# Replacements in a nanobody against tubulin-specific chaperone A

Target, tubulin-specific chaperone A from Percomorphaceae: MREAVHSGLCLSLPLTTIRLLPVVERRLAKEESTYKTEAKEQEEKIERMKAEAGDEYVIKKQMEVLQESKMMIHDSHRRLVTAHSALVQILETEEDLNESEEYKEAKNILDSLKSVM

Starting nanobody: EVQLVESGGGLVQTGGSLRLSCTASGSISSFIDLGWYRQVPGTQYELVAGIIGRSITEYEDSVKGRFTISRDNAKNTLYLQMNSLKPEDTGMYYCAGLLEESLEFSWGQGTQVTVSS

This is the structural model for those sequences.
Amino acid sequence: MREAVHSGLCLSLPLTTIRLLPVVERRLAKEESTYKTEAKEQEEKIERMKAEAGDEYVIKKQMEVLQESKMMIHDSHRRLVTAHSALVQILETEEDLNESEEYKEAKNILDSLKSVM
Amino acid sequence: EVQLVESGGGLVQTGGSLRLSCTASGSISSFIDLGWYRQVPGTQYELVAGIIGRSITEYEDSVKGRFTISRDNAKNTLYLQMNSLKPEDTGMYYCAGLLEESLEFSWGQGTQVTVSS
């Protein structure tokens, strides 16, 4: 068994979580951005095919690929919102830790990410 | 409750390789994010490698080019291939991630990696 799981020292768990949640949010934001770029490129490809009077069946298949990318955008965004909510919740629950560097940094990141959500 | 079980740690000489495995007892999709973390003696837990969605990977600077994260969704398993190991890579390695339902990090028991000179 891990010592962290067995000990009554879950003191480090709240601070560890506060420290790591922003990392999770940054990674999810990068994932969402990646899928948005993929979808934009696919849209442009489809528009070129339509302008060149491309095969309707091939265009339909490309639209299906685009829809998959859009679903991945939605999934990434949903996970990002959930991770953001987790950060908000732990900072509210652990206000007694507000003088720690981890708390202060997470709060600053939370405030900066608010404009992107 | 989803449990994470790591394996593959051990003693290896400088320049050697190890492959860590992390198997989830439930669906790996229960996690918003899942990755490899380590605690090198005298340090905090840090993300070593993370993978989100289809393709977004992230690595700690000191392991870039030497470590590769991957996963096999059919086996509910996350892997970390560690090549060109150095003594400073010595530490306890954990598989961990944010559970969507509880908004808490779930941690495996950890597997020790020891790199000798």

Numbering is sequential along each chain. The site is mostly helical. It includes a hydrophobic patch (target Leu20, Leu21, Val24), a charged stretch (target Arg27, Lys30, Glu31) and a helical segment bearing target Arg79, Thr82, Ala83 and Ala86.

All structures and outcomes here come from computation, not from experiment. Each variant is compared with the template, the best design so far, and every replacement is in the nanobody.

## Ile52 to Thr, Arg54 to Gly

This CDR2 pair is predicted to be beneficial and becomes the template. Thr52 still rests against target Arg27, reaches Leu28 and hydrogen-bonds to Glu31, which isoleucine's side chain cannot do. Gly54 gives up a salt bridge to target Glu38, and its backbone bonds to Glu31 instead of Tyr35. Either change could be responsible.

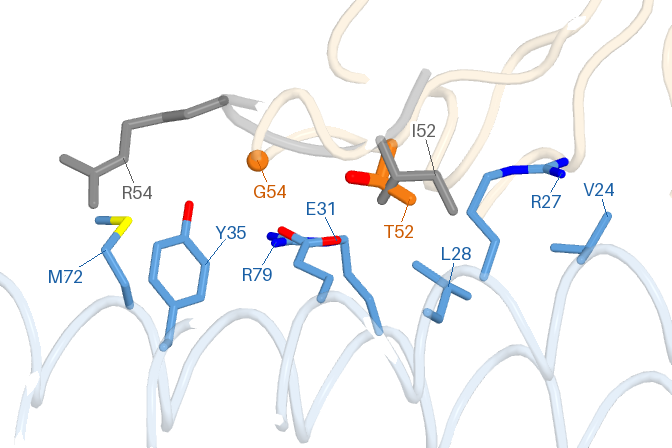
Ile52 to Thr and Arg54 to Gly near target Arg27, Leu28, Glu31 and Tyr35, with old side chains gray, new ones orange and target residues blue. Only one of the repeated predictions is pictured each time, with dashes for its possible hydrogen bonds; the text counts only contacts that most of the models share.

## Asp33 to Val, Glu58 to Asp

The prediction is strongly deleterious. Both original acids form salt bridges with target Arg27. Val33 has no charge, the shorter Asp58 finds no stable partner, and the nanobody shifts. Losing both bridges is a likely cause.

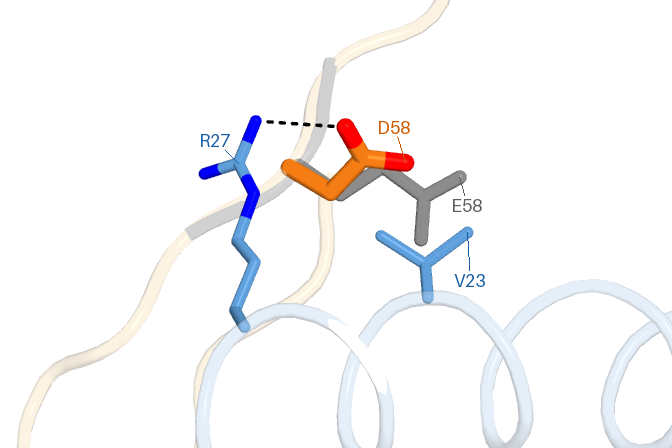
Glu58 to Asp near target Val23 and Arg27, with the old binder laid onto the new pose.

## Gly53 to Asp, Phe105 to Tyr

Together these are predicted to be deleterious, although Asp53 gains a salt bridge to target Arg79. In CDR3, Tyr105 keeps target Thr17 and Leu20 but loses Leu21 and Val24. Its hydroxyl may suit that hydrophobic patch poorly.

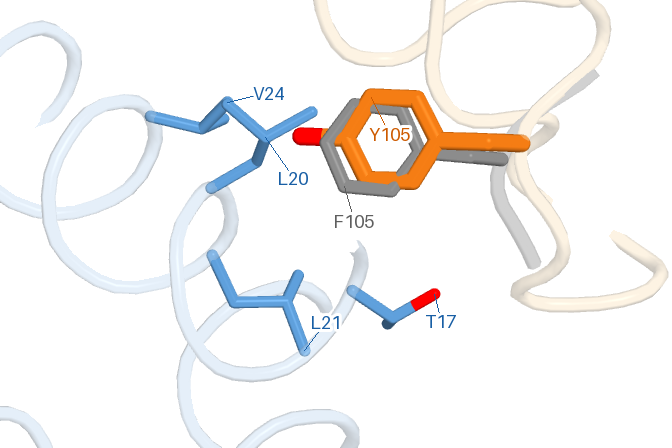
Phe105 to Tyr beside target Thr17, Leu20, Leu21 and Val24.

## Ile56 to Leu, Phe105 to Lys

A strongly deleterious effect is predicted. Lys105 retains only target Thr17, plausibly because a charge is costly among hydrophobic side chains. Leu56 keeps target Glu31 but loses Lys30 and Thr34.

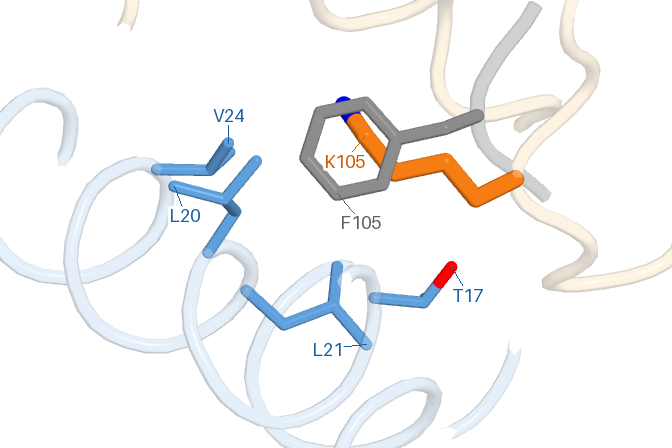
Phe105 to Lys beside target Thr17, Leu20, Leu21 and Val24.

## Gly53 to Ala, Ile56 to Leu

This variant is predicted to be beneficial and takes over as the template. Ala53 adds a methyl group and meets target Arg79, while Leu56 trades target Thr34 for Arg27. Since leucine is accommodated here, Lys105 looks the likelier problem in the previous variant.

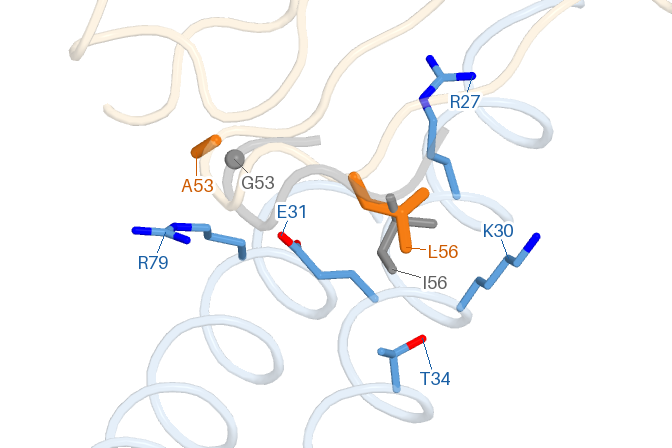
Gly53 to Ala and Ile56 to Leu near target Arg27, Lys30, Glu31 and Arg79.

## Leu56 to Tyr, Leu103 to Gln

The pair is predicted to be beneficial, and both replacements enter the template. Tyr56 meets the same target residues as leucine (Arg27, Lys30, Glu31), and its ring may cover their long side chains better. Gln103 keeps target Thr82 and Ala86 but loses Ser85 and Gln89. Nanobody framework residue Leu47 gains target Val23 and Arg27.

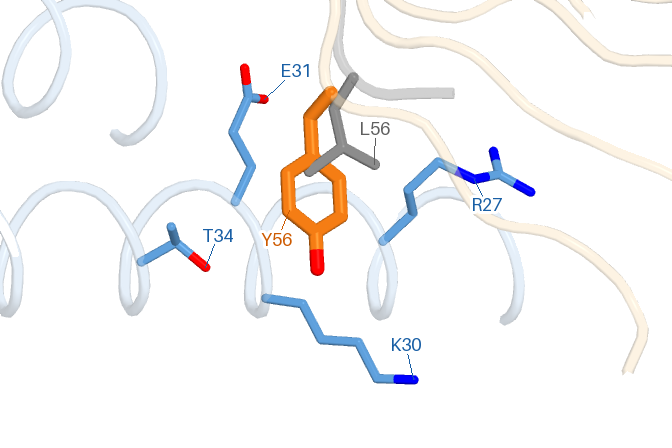
Leu56 to Tyr beside target Arg27, Lys30 and Glu31.

## Tyr56 to Ile, Gln103 to Arg

These replacements are predicted to be deleterious. Ile56 lacks the ring's contact with target Arg27, and Arg103 exchanges target Thr82 for Ser85. Nanobody Leu47 also loses target Val23 and Arg27, so the cost may be spread across the interface.

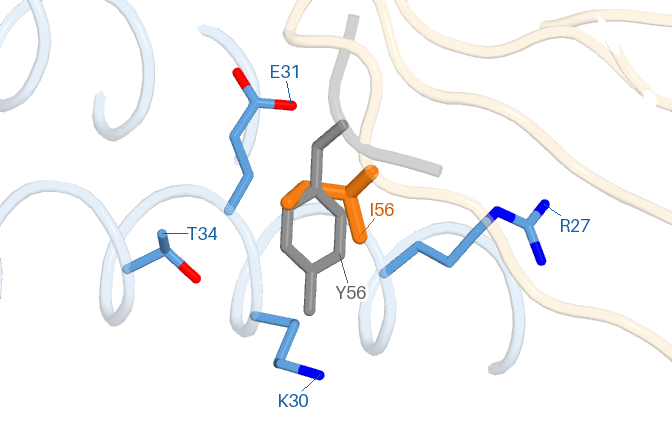
Tyr56 to Ile beside target Arg27, Lys30 and Glu31.

## Ile32 to Thr, Ile51 to Val

The predicted effect is neutral, and the template stays. In CDR1, Thr32 holds on to target Arg79 and swaps Thr82 for Leu28. Position 51 only grazes target Arg27 with either side chain. Both positions seem to tolerate a smaller branched residue.

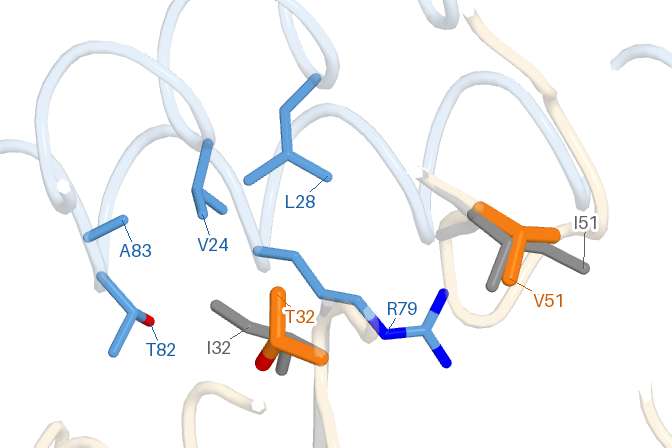
Ile32 to Thr and Ile51 to Val near target Leu28, Arg79 and Thr82.

## Ile32 to Gln, Asp33 to Asn

This variant is predicted to be strongly deleterious. No reliable binding arrangement emerges, so its contacts cannot be read. Asn33 lacks the charge that pairs with target Arg27, a plausible cause, but Gln32 may also disturb packing against target Arg79 and Thr82.

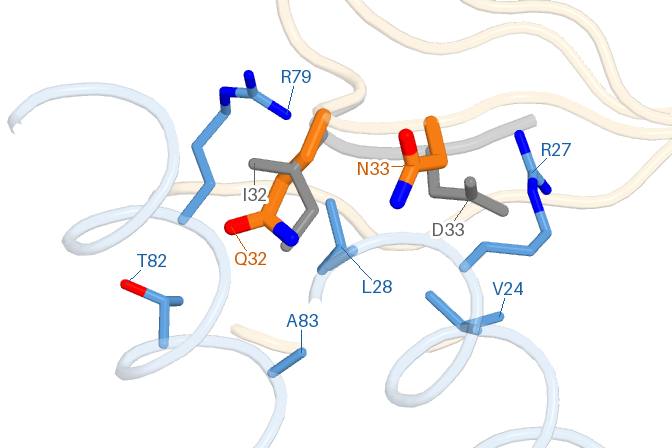
Ile32 to Gln and Asp33 to Asn near target Val24, Arg27, Arg79 and Thr82.

## Thr52 to Lys, Gly54 to Ala

Here the prediction is strongly deleterious. Lys52 makes a salt bridge with target Glu31 but loses Arg27 and Leu28. Ala54 lacks the backbone hydrogen bond that Gly54 makes to target Tyr35 in the template. The nanobody moves, perhaps because the loop no longer fits.

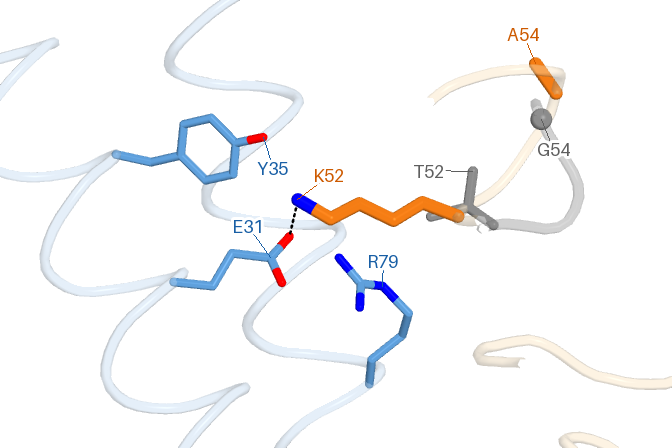
Thr52 to Lys and Gly54 to Ala near target Glu31 and Tyr35, with the old binder laid onto the new pose.

## Ala53 to Gly, Glu58 to Tyr

The combination is predicted to be deleterious. Gly53 hardly reaches target Arg79. Tyr58 still lies against target Arg27 but cannot replace glutamate's salt bridges to Arg27 and Lys30. Either loss could matter.

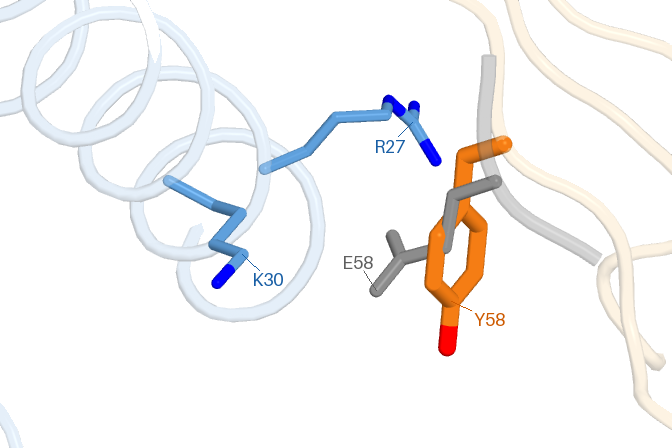
Glu58 to Tyr beside target Arg27 and Lys30.

## Tyr56 to Phe, Gln103 to Met

This pair is predicted to be neutral and is not carried forward. Phe56 keeps tyrosine's partners and adds target Thr34, suggesting that the hydroxyl is dispensable. Met103 adds target Ser85 to Thr82 and Ala86.

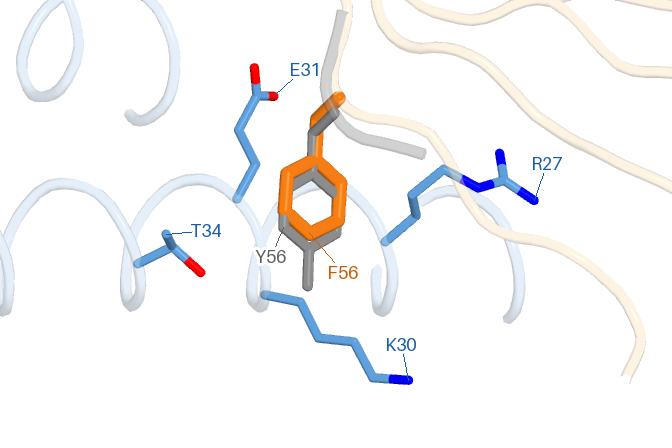
Tyr56 to Phe beside target Arg27, Lys30, Glu31 and Thr34.

## Tyr56 to Pro, Gln103 to Ala

The outcome is predicted to be strongly deleterious. Pro56 touches only target Glu31, and its constrained backbone may distort CDR2: nanobody Thr52 also stops packing against that residue. The short Ala103 meets target Ser85 and Ala86 but misses Thr82.

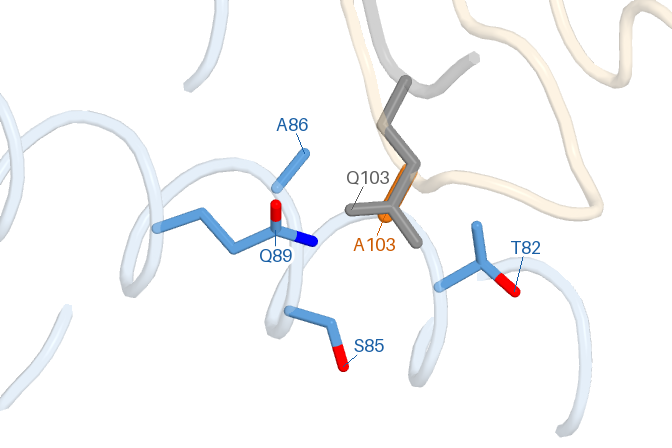
Gln103 to Ala near target Thr82, Ser85 and Ala86.

## Leu98 to Phe, Phe105 to Met

These CDR3 replacements are predicted to be beneficial and give the new template. Phe98 retains target Leu21 and Ala83 and adds Val24, Thr82 and Ala86, spanning both helical segments. Met105 extends from target Thr17 and Leu20 to Leu21 and Val24. A larger ring beside a flexible hydrophobic chain may fill this surface better, though their contributions cannot be separated.

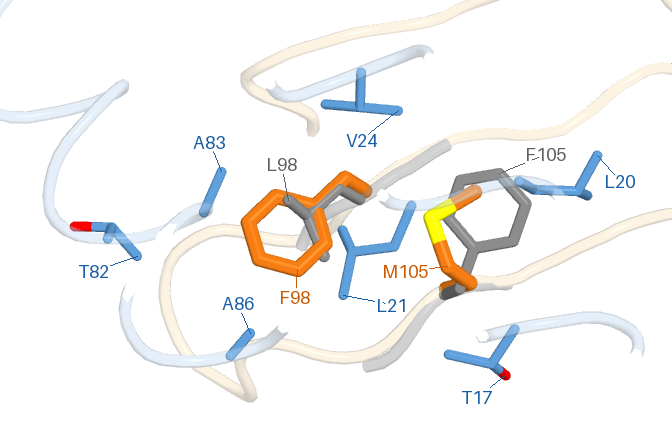
Leu98 to Phe and Phe105 to Met against target Leu20, Leu21, Val24, Thr82, Ala83 and Ala86.

## Gly50 to Val, Tyr56 to His

A strongly deleterious result is predicted. Val50 presses against target Arg27, which glycine only brushes, and the nanobody shifts. His56 leaves the charged stretch and just grazes target Tyr35. Crowding at position 50 may be involved, as may the smaller, more polar ring.

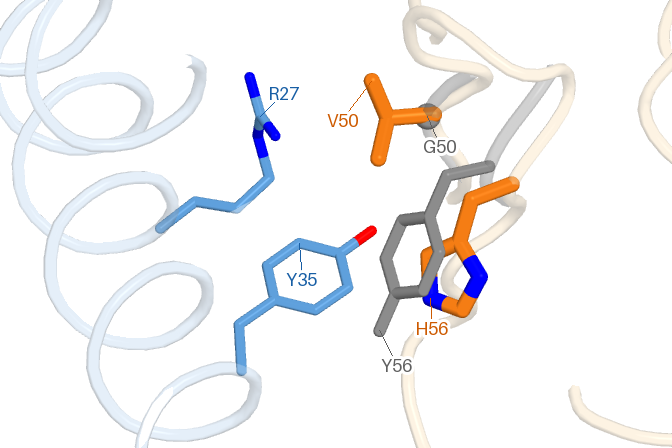
Gly50 to Val and Tyr56 to His near target Arg27 and Tyr35, with the old binder laid onto the new pose.

## Gly50 to Lys, Tyr56 to Val

The pair is predicted to be strongly deleterious. No dependable arrangement of the complex is found. Lys50 would bring bulk and a like charge close to target Arg27, while Val56 removes the ring, but these explanations remain conjecture.

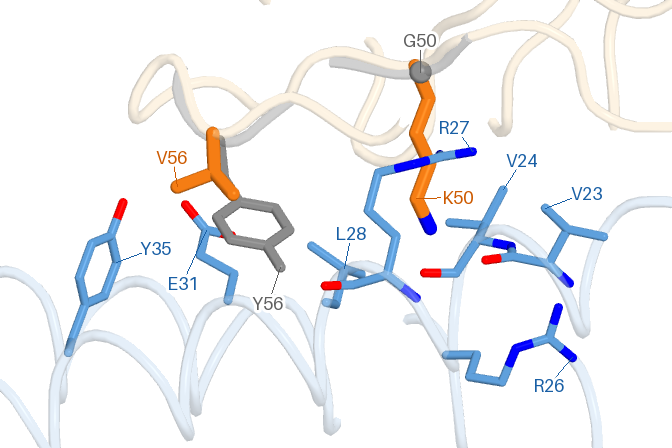
Gly50 to Lys and Tyr56 to Val near target Arg27 and Glu31, with the variant laid onto the earlier design's pose.

## The resulting design

The best design overall carries Thr52, Ala53, Gly54, Tyr56, Phe98, Gln103 and Met105. It is predicted to be much better than the start, with a confidently modelled interface.

Final nanobody: EVQLVESGGGLVQTGGSLRLSCTASGSISSFIDLGWYRQVPGTQYELVAGITAGSYTEYEDSVKGRFTISRDNAKNTLYLQMNSLKPEDTGMYYCAGFLEESQEMSWGQGTQVTVSS

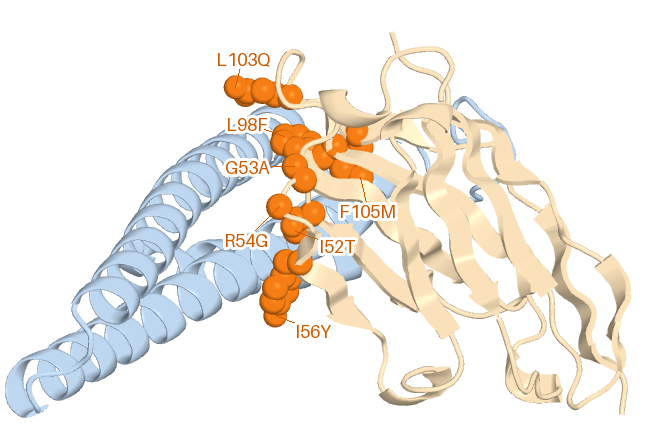
The whole final complex, with the target pale blue, the nanobody pale orange and side chains that differ from the start as orange spheres.

## What the predictions favor

Because replacements come in pairs, these preferences are inferences. Around target Arg27, the predictions favor keeping nanobody Asp33 and Glu58 for salt bridges, and Gly50 for room. An aromatic Tyr or Phe at nanobody position 56 covers target Arg27, Lys30 and Glu31. Small CDR2 residues complete this side: Thr52 bonds to target Glu31, Ala53 meets Arg79, and the Gly54 backbone bonds to Tyr35.

Over target Leu20, Leu21, Val24 and Ala83, the predictions favor hydrophobic side chains, with Phe98 and Met105 the best pairing tried. Nanobody framework residues Tyr37, Tyr45, Leu47 and Trp107 extend the interface but are untested. Position 103 accepts Gln or Met, and position 32 Ile or Thr.

The predictions argue against removing or shortening the acids at 33 and 58, enlarging 50, placing Lys at 52, Pro at 56, or Lys or Tyr at 105. A new salt bridge alone does not ensure a better predicted interface.